A binder for this site faces a mixed chemical problem. An exposed strand edge offers backbone hydrogen bonds, acidic side chains line that strand, and a nonpolar patch of leucines and aromatic rings lies alongside. The target is an R13L1/DRL21-like LRR repeat region domain-containing protein from Stephania, and the binder is a nanobody. All structures and binding effects described here come from computer prediction, not laboratory measurement.

Target sequence: MLKSLEIEHFTNLTELPEWIGNLASLEELEIWRCENLTHLPSKEHMQRLIFLKQLCIEDCPRLEERCRRDGPEWPKISHIHI

Starting nanobody: QVQLVESGGGLAKPGGSLRLSCVATGTISRIVIVGWYRQAPGKDRELVAEIILREVIKYADSVKGRFTISRDDAKNAVYLQMSDLKSEDTAVYYCNIASSEHYRLSDDNPTYWGQGTRVTVSS

The predicted pose of the binder on its target:
């Protein structure tokens, strides 16, 4: 029954695994210092995280760019935050 | 220092069963990933089964439906129940654990390996 998860310092990881969507109780997800990360899990898997109320992405420049409101990852997270 | 001790290997006939155990001793923070790997003679070590964050369980395709991974936090133990054993399951099996002070996944999580326990399946 995991509510908070930090994913940090994966220097070569480019995509988050889809199994993150199986953490159904997750309320907070922090992704930090994953410099080559470009993709979140699919929209389908992100939608499974019905309790997710805080998504923090820091020091992940490629993912941050792709998650801007006009970016390709935005449709996966538009239901979660501001 | 964390030490992992595997046991439960041995000789089995095709169709038989074995239960592998792995007990972690020493001072260890939160265990975030547990797994079993195996290495057959002349082959690379491969993942057999793992539990991620106590909630996600993955199996190699070759063992699905035959093997079950489990953990017992009170004993700091990890198990692999092997059923319907085949000759291709012959290998040295290794327990692997990653730990963290938080629920945190990172490429620098401390990881630990056991010494291995041999499983032989032959007619």
């Amino acid at each position: 029954m995991l509510k908070s998860l930090e994913i940090e310092h994966f220097t070569n990881l480019t995509e988050l695994p889809e199994w993150i969507g199986n953490l159904a109780s997750l309320e907070e997800l922090e992704i930090w210092r994953c410099e080559n990360l470009t993709h979140l899990p699919s929209k389908e898997h992100m939608q499974r995280l019905i309790f997710l109320k805080q998504l923090c992405i820091e020091d992940c420049p490629r993912l941050e760019e792709r998650c801007r409101r006009d970016g390709p990852e935005w449709p996966k997270i538009s239901h979660i935050h501001i | 220092q964390v030490q992992l001790v595997e046991s439960g290997g041995g000789l089995a006939k095709p169709g038989g069963s074995l239960r592998l155990s792995c007990v972690a001793t020493g001072t260890i923070s939160r265990i975030v990933i547990v797994g079993w790997y195996r290495q057959a003679p002349g082959k690379d070590r491969e993942l057999v089964a793992e539990i991620i964050l106590r909630e996600v369980i993955k199996y190699a395709d070759s063992v699905k439906g035959r093997f079950t991974i489990s953990r017992d936090d009170a004993k700091n133990a990890v198990y692999l129940q092997m059923s319907d054993l085949k000759s291709e399951d012959t290998a040295v099996y290794y327990c692997n654990i990653a730990s963290s002070e938080h629920y945190r996944l990172s490429d620098d999580n401390p990881t630990y390996w056991g010494q291995g326990t041999r499983v032989t399946v032959s007619s």

Residues are numbered sequentially along each chain, not by an antibody scheme. The binder's CDR2 loop (positions 52 to 58 here) faces the target's Leu2, Trp19 and Leu23, while its CDR3 (102 to 108 here) follows the target from Glu6 to Thr11. Every mutation is in the binder and is made on the current lead, initially the starting nanobody.

## Design 1: position 55

Problem: How would glutamate 55 to tryptophan change the interaction with the target?

Solution: It is predicted to weaken it greatly. Glu55 hydrogen-bonds to the backbone of target Met1 and Leu2 and rests against Leu23. The variant has no reliable pose, but a bulky indole probably cannot replace the carboxylate's bonds.

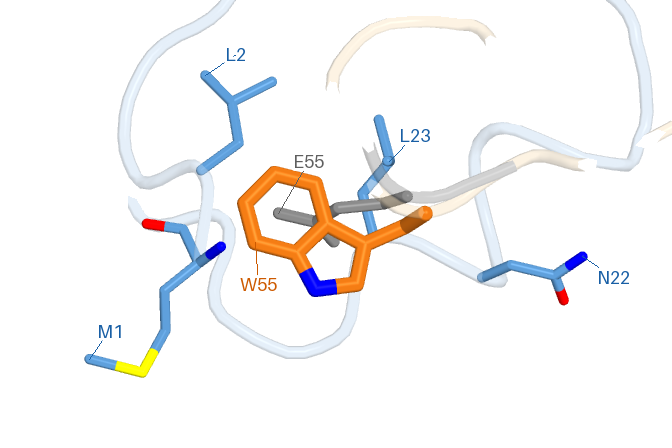
Glutamate 55 to tryptophan, overlaid on the earlier pose near target Met1, Leu2 and Leu23, with the old side chain gray, the new one orange and target residues blue. Throughout, dashed lines are the polar contacts of just the one model drawn; the discussion ignores those that don't recur across predictions.

## Design 2: position 106

Problem: Does serine 106 to tryptophan bring about stronger binding than the current lead's?

Solution: No, predicted binding weakens sharply. Ser106 hydrogen-bonds to the backbone of target Glu8. No dependable complex emerges with tryptophan, which may be too large to sit so near the strand.

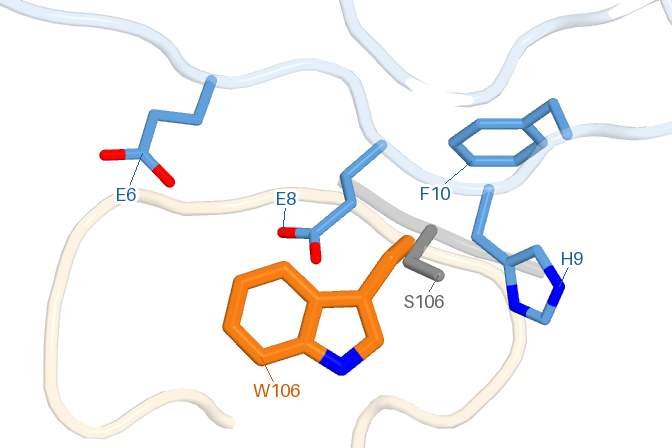
Serine 106 to tryptophan, with target Glu6, Glu8, His9 and Phe10.

## Design 3: position 56

Problem: Is the valine 56 to isoleucine variant expected to keep, gain or lose binding?

Solution: It is likely to gain binding. Valine touches only target Trp19, whereas isoleucine also reaches Asn22 and Leu23. The extra carbon plausibly covers more of this largely nonpolar surface. This becomes the current lead.

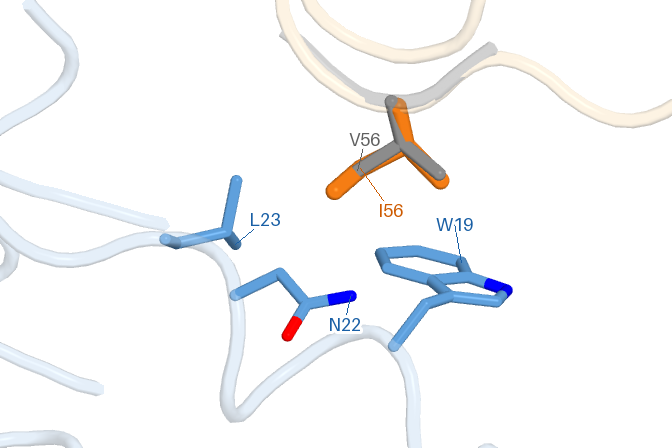
Valine 56 to isoleucine, with target Trp19, Asn22 and Leu23.

## Design 4: position 103

Problem: Does the tyrosine 103 to methionine variant bind more tightly or more loosely than the current lead?

Solution: Neither; it is predicted to bind about as well. Both residues lie against target Leu2 and pair backbone to backbone with Glu6, so the ring seems dispensable. Binder His102 also gains a hydrogen bond to Glu6, but the lead keeps tyrosine.

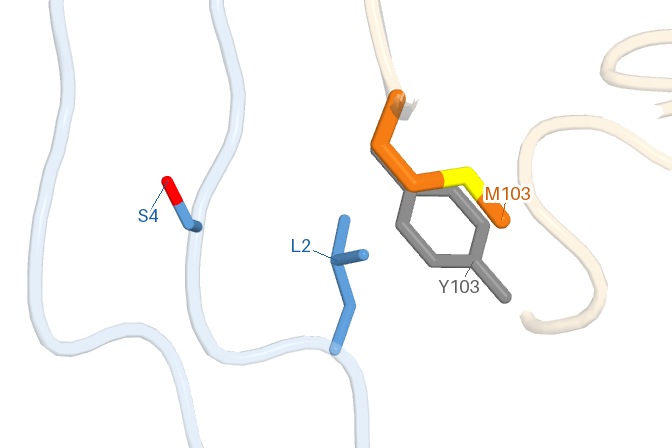
Tyrosine 103 to methionine, with target Leu2 and Ser4.

## Design 5: positions 53, 56 and 103

Problem: Do leucine 53 to tyrosine, isoleucine 56 to glutamate and tyrosine 103 to alanine together strengthen the binder's hold?

Solution: No, modelled binding gets much weaker, with no trustworthy pose. The original residues all cover the target's nonpolar patch, including Leu2 and Trp19. Added bulk at 53, charge at 56 or lost surface at 103 could each be responsible.

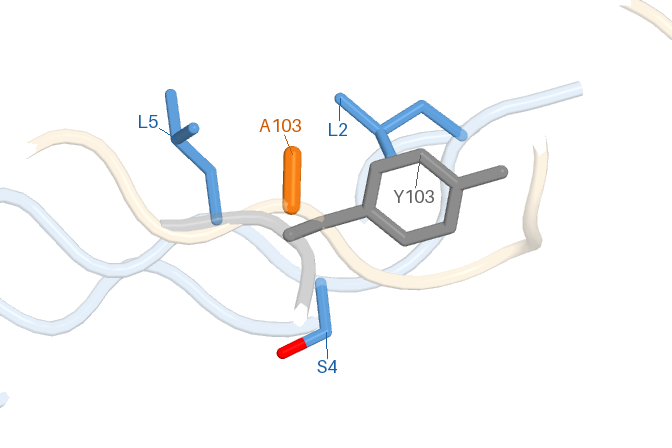
Tyrosine 103 to alanine, with target Leu2, Ser4 and Leu5.

## Design 6: position 106

Problem: How would serine 106 to glutamine change the interaction?

Solution: It is predicted to weaken it greatly. Glutamine leans on target Glu8 but loses serine's hydrogen bond to that backbone, perhaps because it is too long. A new salt bridge between binder Arg104 and target Glu6 does not compensate.

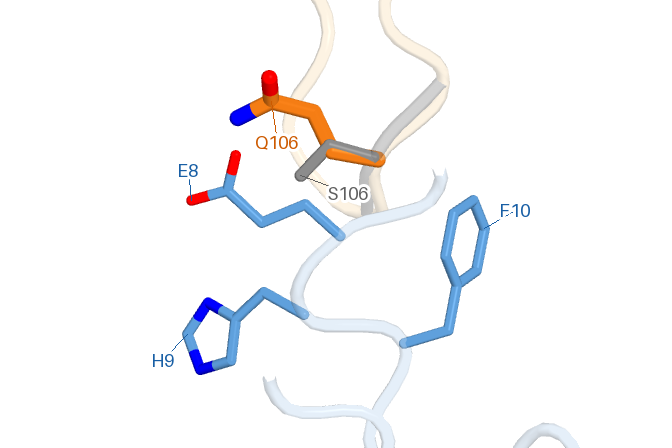
Serine 106 to glutamine, with target Glu8, His9 and Phe10.

## Design 7: position 55

Problem: Does glutamate 55 to methionine bring about stronger binding?

Solution: No, computed binding weakens. Methionine preserves the contact with target Leu23 but loses the hydrogen bond to the Leu2 backbone. Together with the tryptophan result, this suggests that the position needs a good hydrogen-bond acceptor.

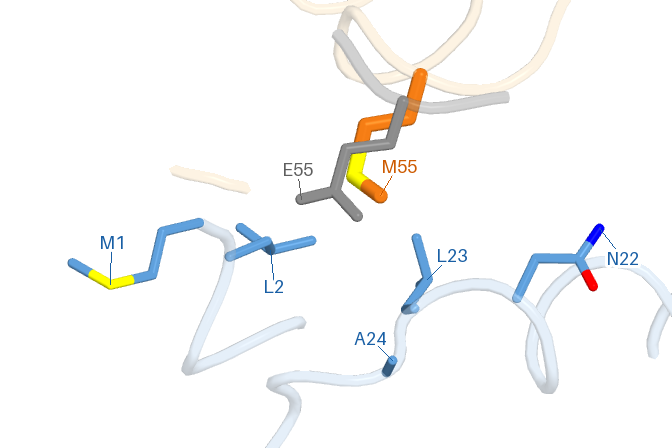
Glutamate 55 to methionine, with target Met1, Leu2, Asn22 and Leu23.

## Design 8: position 58

Problem: Is the lysine 58 to isoleucine variant expected to keep, gain or lose binding?

Solution: It is likely to gain binding. Lysine has no consistent target contact, while isoleucine grazes target Trp19. Elsewhere, binder Asp108 gains a hydrogen bond to target His9. A nonpolar neighbor may suit the indole, though so light a touch explains little. This is the new lead.

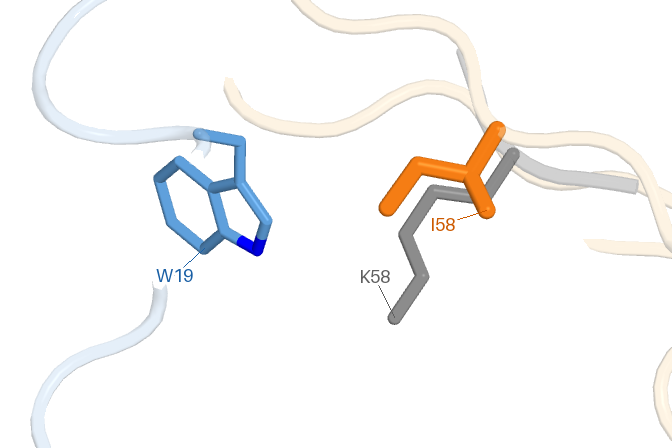
Lysine 58 to isoleucine, with target Trp19.

## Design 9: position 58

Problem: Does the isoleucine 58 to asparagine variant bind more tightly or more loosely?

Solution: More loosely, in the prediction. Asparagine brushes target Trp19 just as isoleucine does, so contacts do not account for the difference. Both lysine and asparagine fare worse than isoleucine, hinting at a preference for nonpolar character.

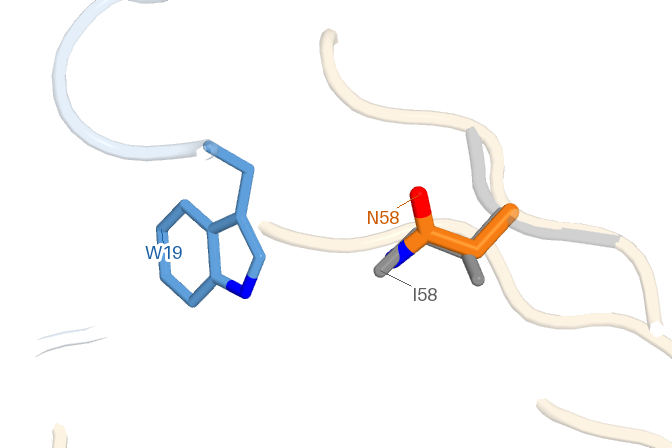
Isoleucine 58 to asparagine, with target Trp19.

## Design 10: position 105

Problem: Does leucine 105 to methionine strengthen the binder's hold?

Solution: No, predicted binding gets weaker. Leucine nestles among target Leu5, Phe10 and Trp19, and methionine retains only Phe10. Backbone pairing with Glu6 and Glu8 survives, but binder Asp108 loses its bond to target His9. Leucine's branched tip apparently fills this space better.

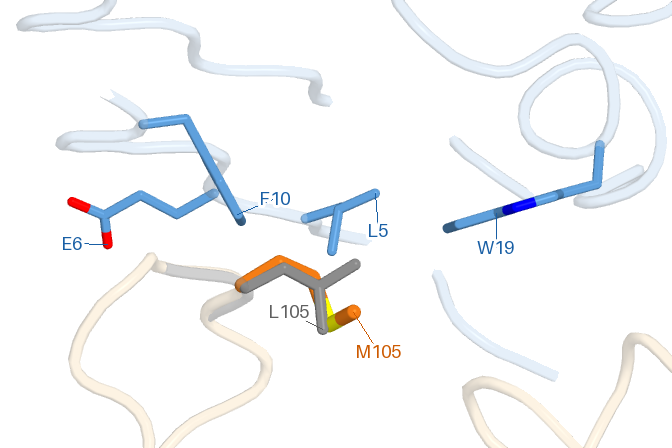
Leucine 105 to methionine, with target Leu5, Glu6, Phe10 and Trp19.

## Design 11: positions 53, 102 and 107

Problem: How would leucine 53 to valine, histidine 102 to glycine and aspartate 107 to glutamate together change the interaction?

Solution: They are predicted to strengthen it. Glu107 keeps aspartate's contacts with target His9, Phe10 and the Thr11 backbone. It adds a backbone-to-backbone hydrogen bond with His9, plus packing and another hydrogen bond with Thr11.

Val53 keeps target Leu2 but gives up Leu5, Trp19 and Leu23, and position 102 has no stable contact before or after. Glutamate's longer reach is a plausible explanation, but no variant isolates it. All three mutations enter the lead.

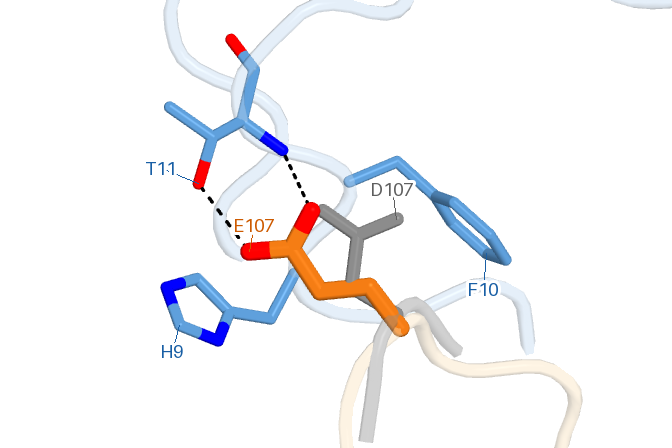
Aspartate 107 to glutamate, with target His9, Phe10 and Thr11.

## Design 12: positions 53, 55 and 108

Problem: Do valine 53 to asparagine, glutamate 55 to glutamine and aspartate 108 to glycine bring about stronger binding?

Solution: No, predicted binding falls steeply, and the pose is uncertain. The mutations put a polar group by target Leu2, neutralize the carboxylate bonded to its backbone, and remove the side chain bonded to His9. Their effects cannot be separated.

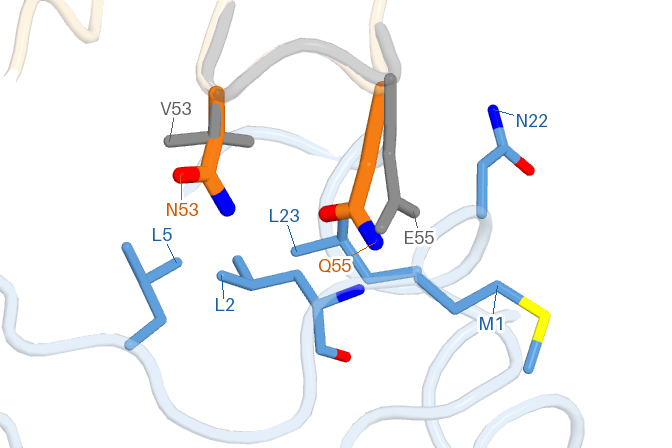
Valine 53 to asparagine and glutamate 55 to glutamine, overlaid on the earlier pose near target Met1, Leu2, Leu5 and Leu23.

## Design 13: position 104

Problem: Is the arginine 104 to tyrosine variant expected to keep, gain or lose binding?

Solution: It is likely to lose a great deal. Tyrosine still lies across target Glu6 and Glu8, but the salt bridge to Glu8 disappears with no hydrogen bond in its place. A ring probably makes a poor cover for these carboxylates.

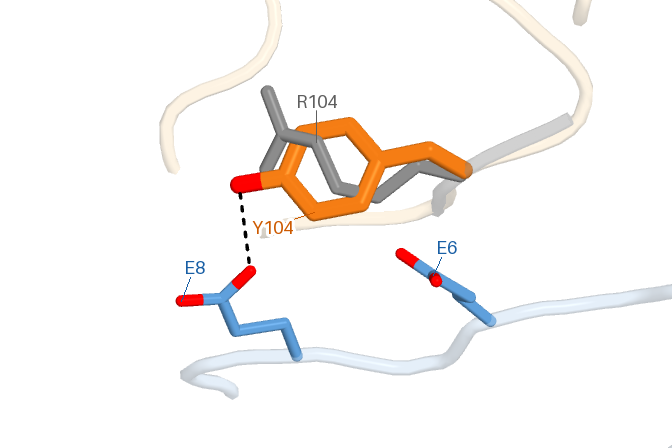
Arginine 104 to tyrosine, with target Glu6 and Glu8.

## Design 14: position 104

Problem: Does the arginine 104 to asparagine variant bind more tightly or more loosely?

Solution: Neither; modelled binding is about the same. Asparagine touches both target glutamates and replaces the Glu8 salt bridge with a hydrogen bond, while binder Glu55 loses its packing against target Leu2. A polar bond to Glu8 thus seems sufficient without positive charge. The lead keeps arginine.

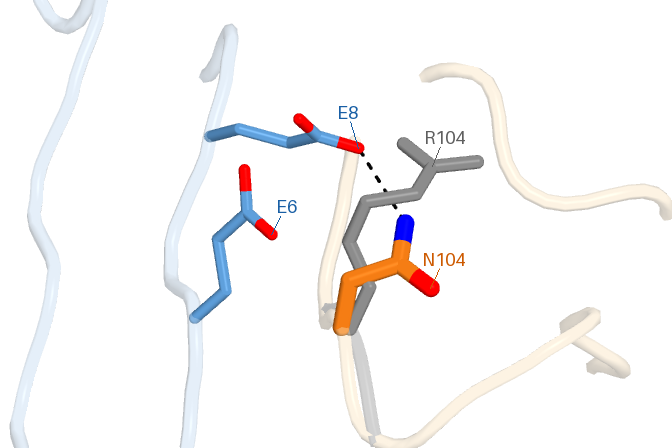
Arginine 104 to asparagine, with target Glu6 and Glu8.

## Design 15: position 106

Problem: Does serine 106 to glutamine strengthen the hold of the current lead, which now carries Glu107?

Solution: No, computed binding gets weaker. Again the bond to the target Glu8 backbone goes, and binder Arg104 gains a salt bridge to Glu6. Binder Glu107 and Asp108 also let go of target His9, suggesting that serine helps seat this part of the loop.

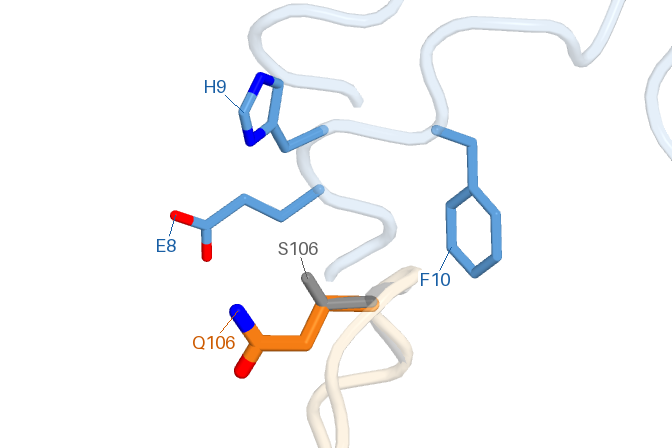
Serine 106 to glutamine, with target Glu8, His9 and Phe10.

## Design 16: positions 53, 105 and 107

Problem: How would valine 53 to leucine, leucine 105 to isoleucine and glutamate 107 to aspartate change the interaction?

Solution: They are predicted to weaken it greatly, leaving no credible pose. Leu53 and Asp107 both appear in earlier leads, so suspicion falls on isoleucine, whose branch near the backbone may fit poorly among target Leu5, Phe10 and Trp19. It is never tested alone, however.

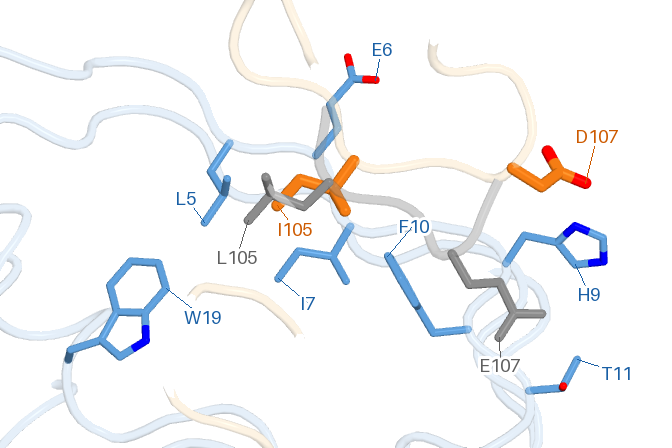
Leucine 105 to isoleucine and glutamate 107 to aspartate, with target Leu5, His9, Phe10, Thr11 and Trp19.

## What this target wants

Design 11 is the best overall, carrying Val53, Ile56, Ile58, Gly102 and Glu107. It is predicted to bind far better than the starting nanobody, with moderate confidence in the modelled interface.

Final sequence: QVQLVESGGGLAKPGGSLRLSCVATGTISRIVIVGWYRQAPGKDRELVAEIIVREIIIYADSVKGRFTISRDDAKNAVYLQMSDLKSEDTAVYYCNIASSEGYRLSEDNPTYWGQGTRVTVSS

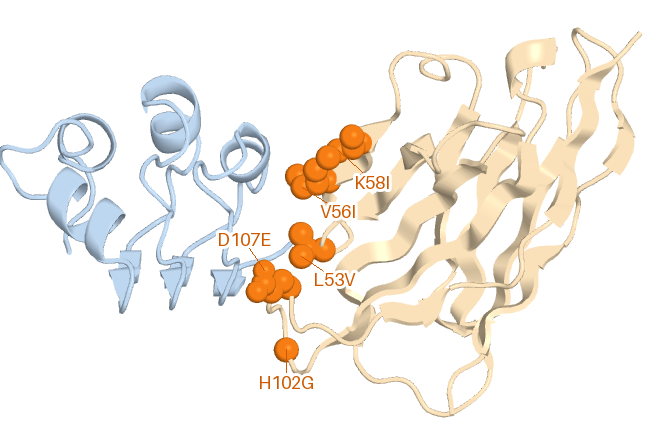
The final complex, with the target pale blue, the binder pale orange and side chains that differ from the start as orange spheres.

The predictions favor a CDR3 that pairs with the target strand through the backbone of positions 103 and 105. They favor tyrosine or methionine at 103 against target Leu2, arginine or asparagine at 104 to bond with Glu8, leucine at 105 among Leu5, Phe10 and Trp19, and a small serine at 106 for the Glu8 backbone. Glu107 and Asp108 engage the target's His9 to Thr11 loop, though neither is tested alone.

In CDR2, the predictions favor isoleucine at 56 and 58 near target Trp19, and glutamate at 55 for the Leu2 backbone. Binder Ile52 and Val53 complete the nonpolar cover. The changes to avoid, by these predictions, are larger residues at 106, nonpolar ones at 55, polar ones at 58, tyrosine at 104 and replacements for leucine at 105.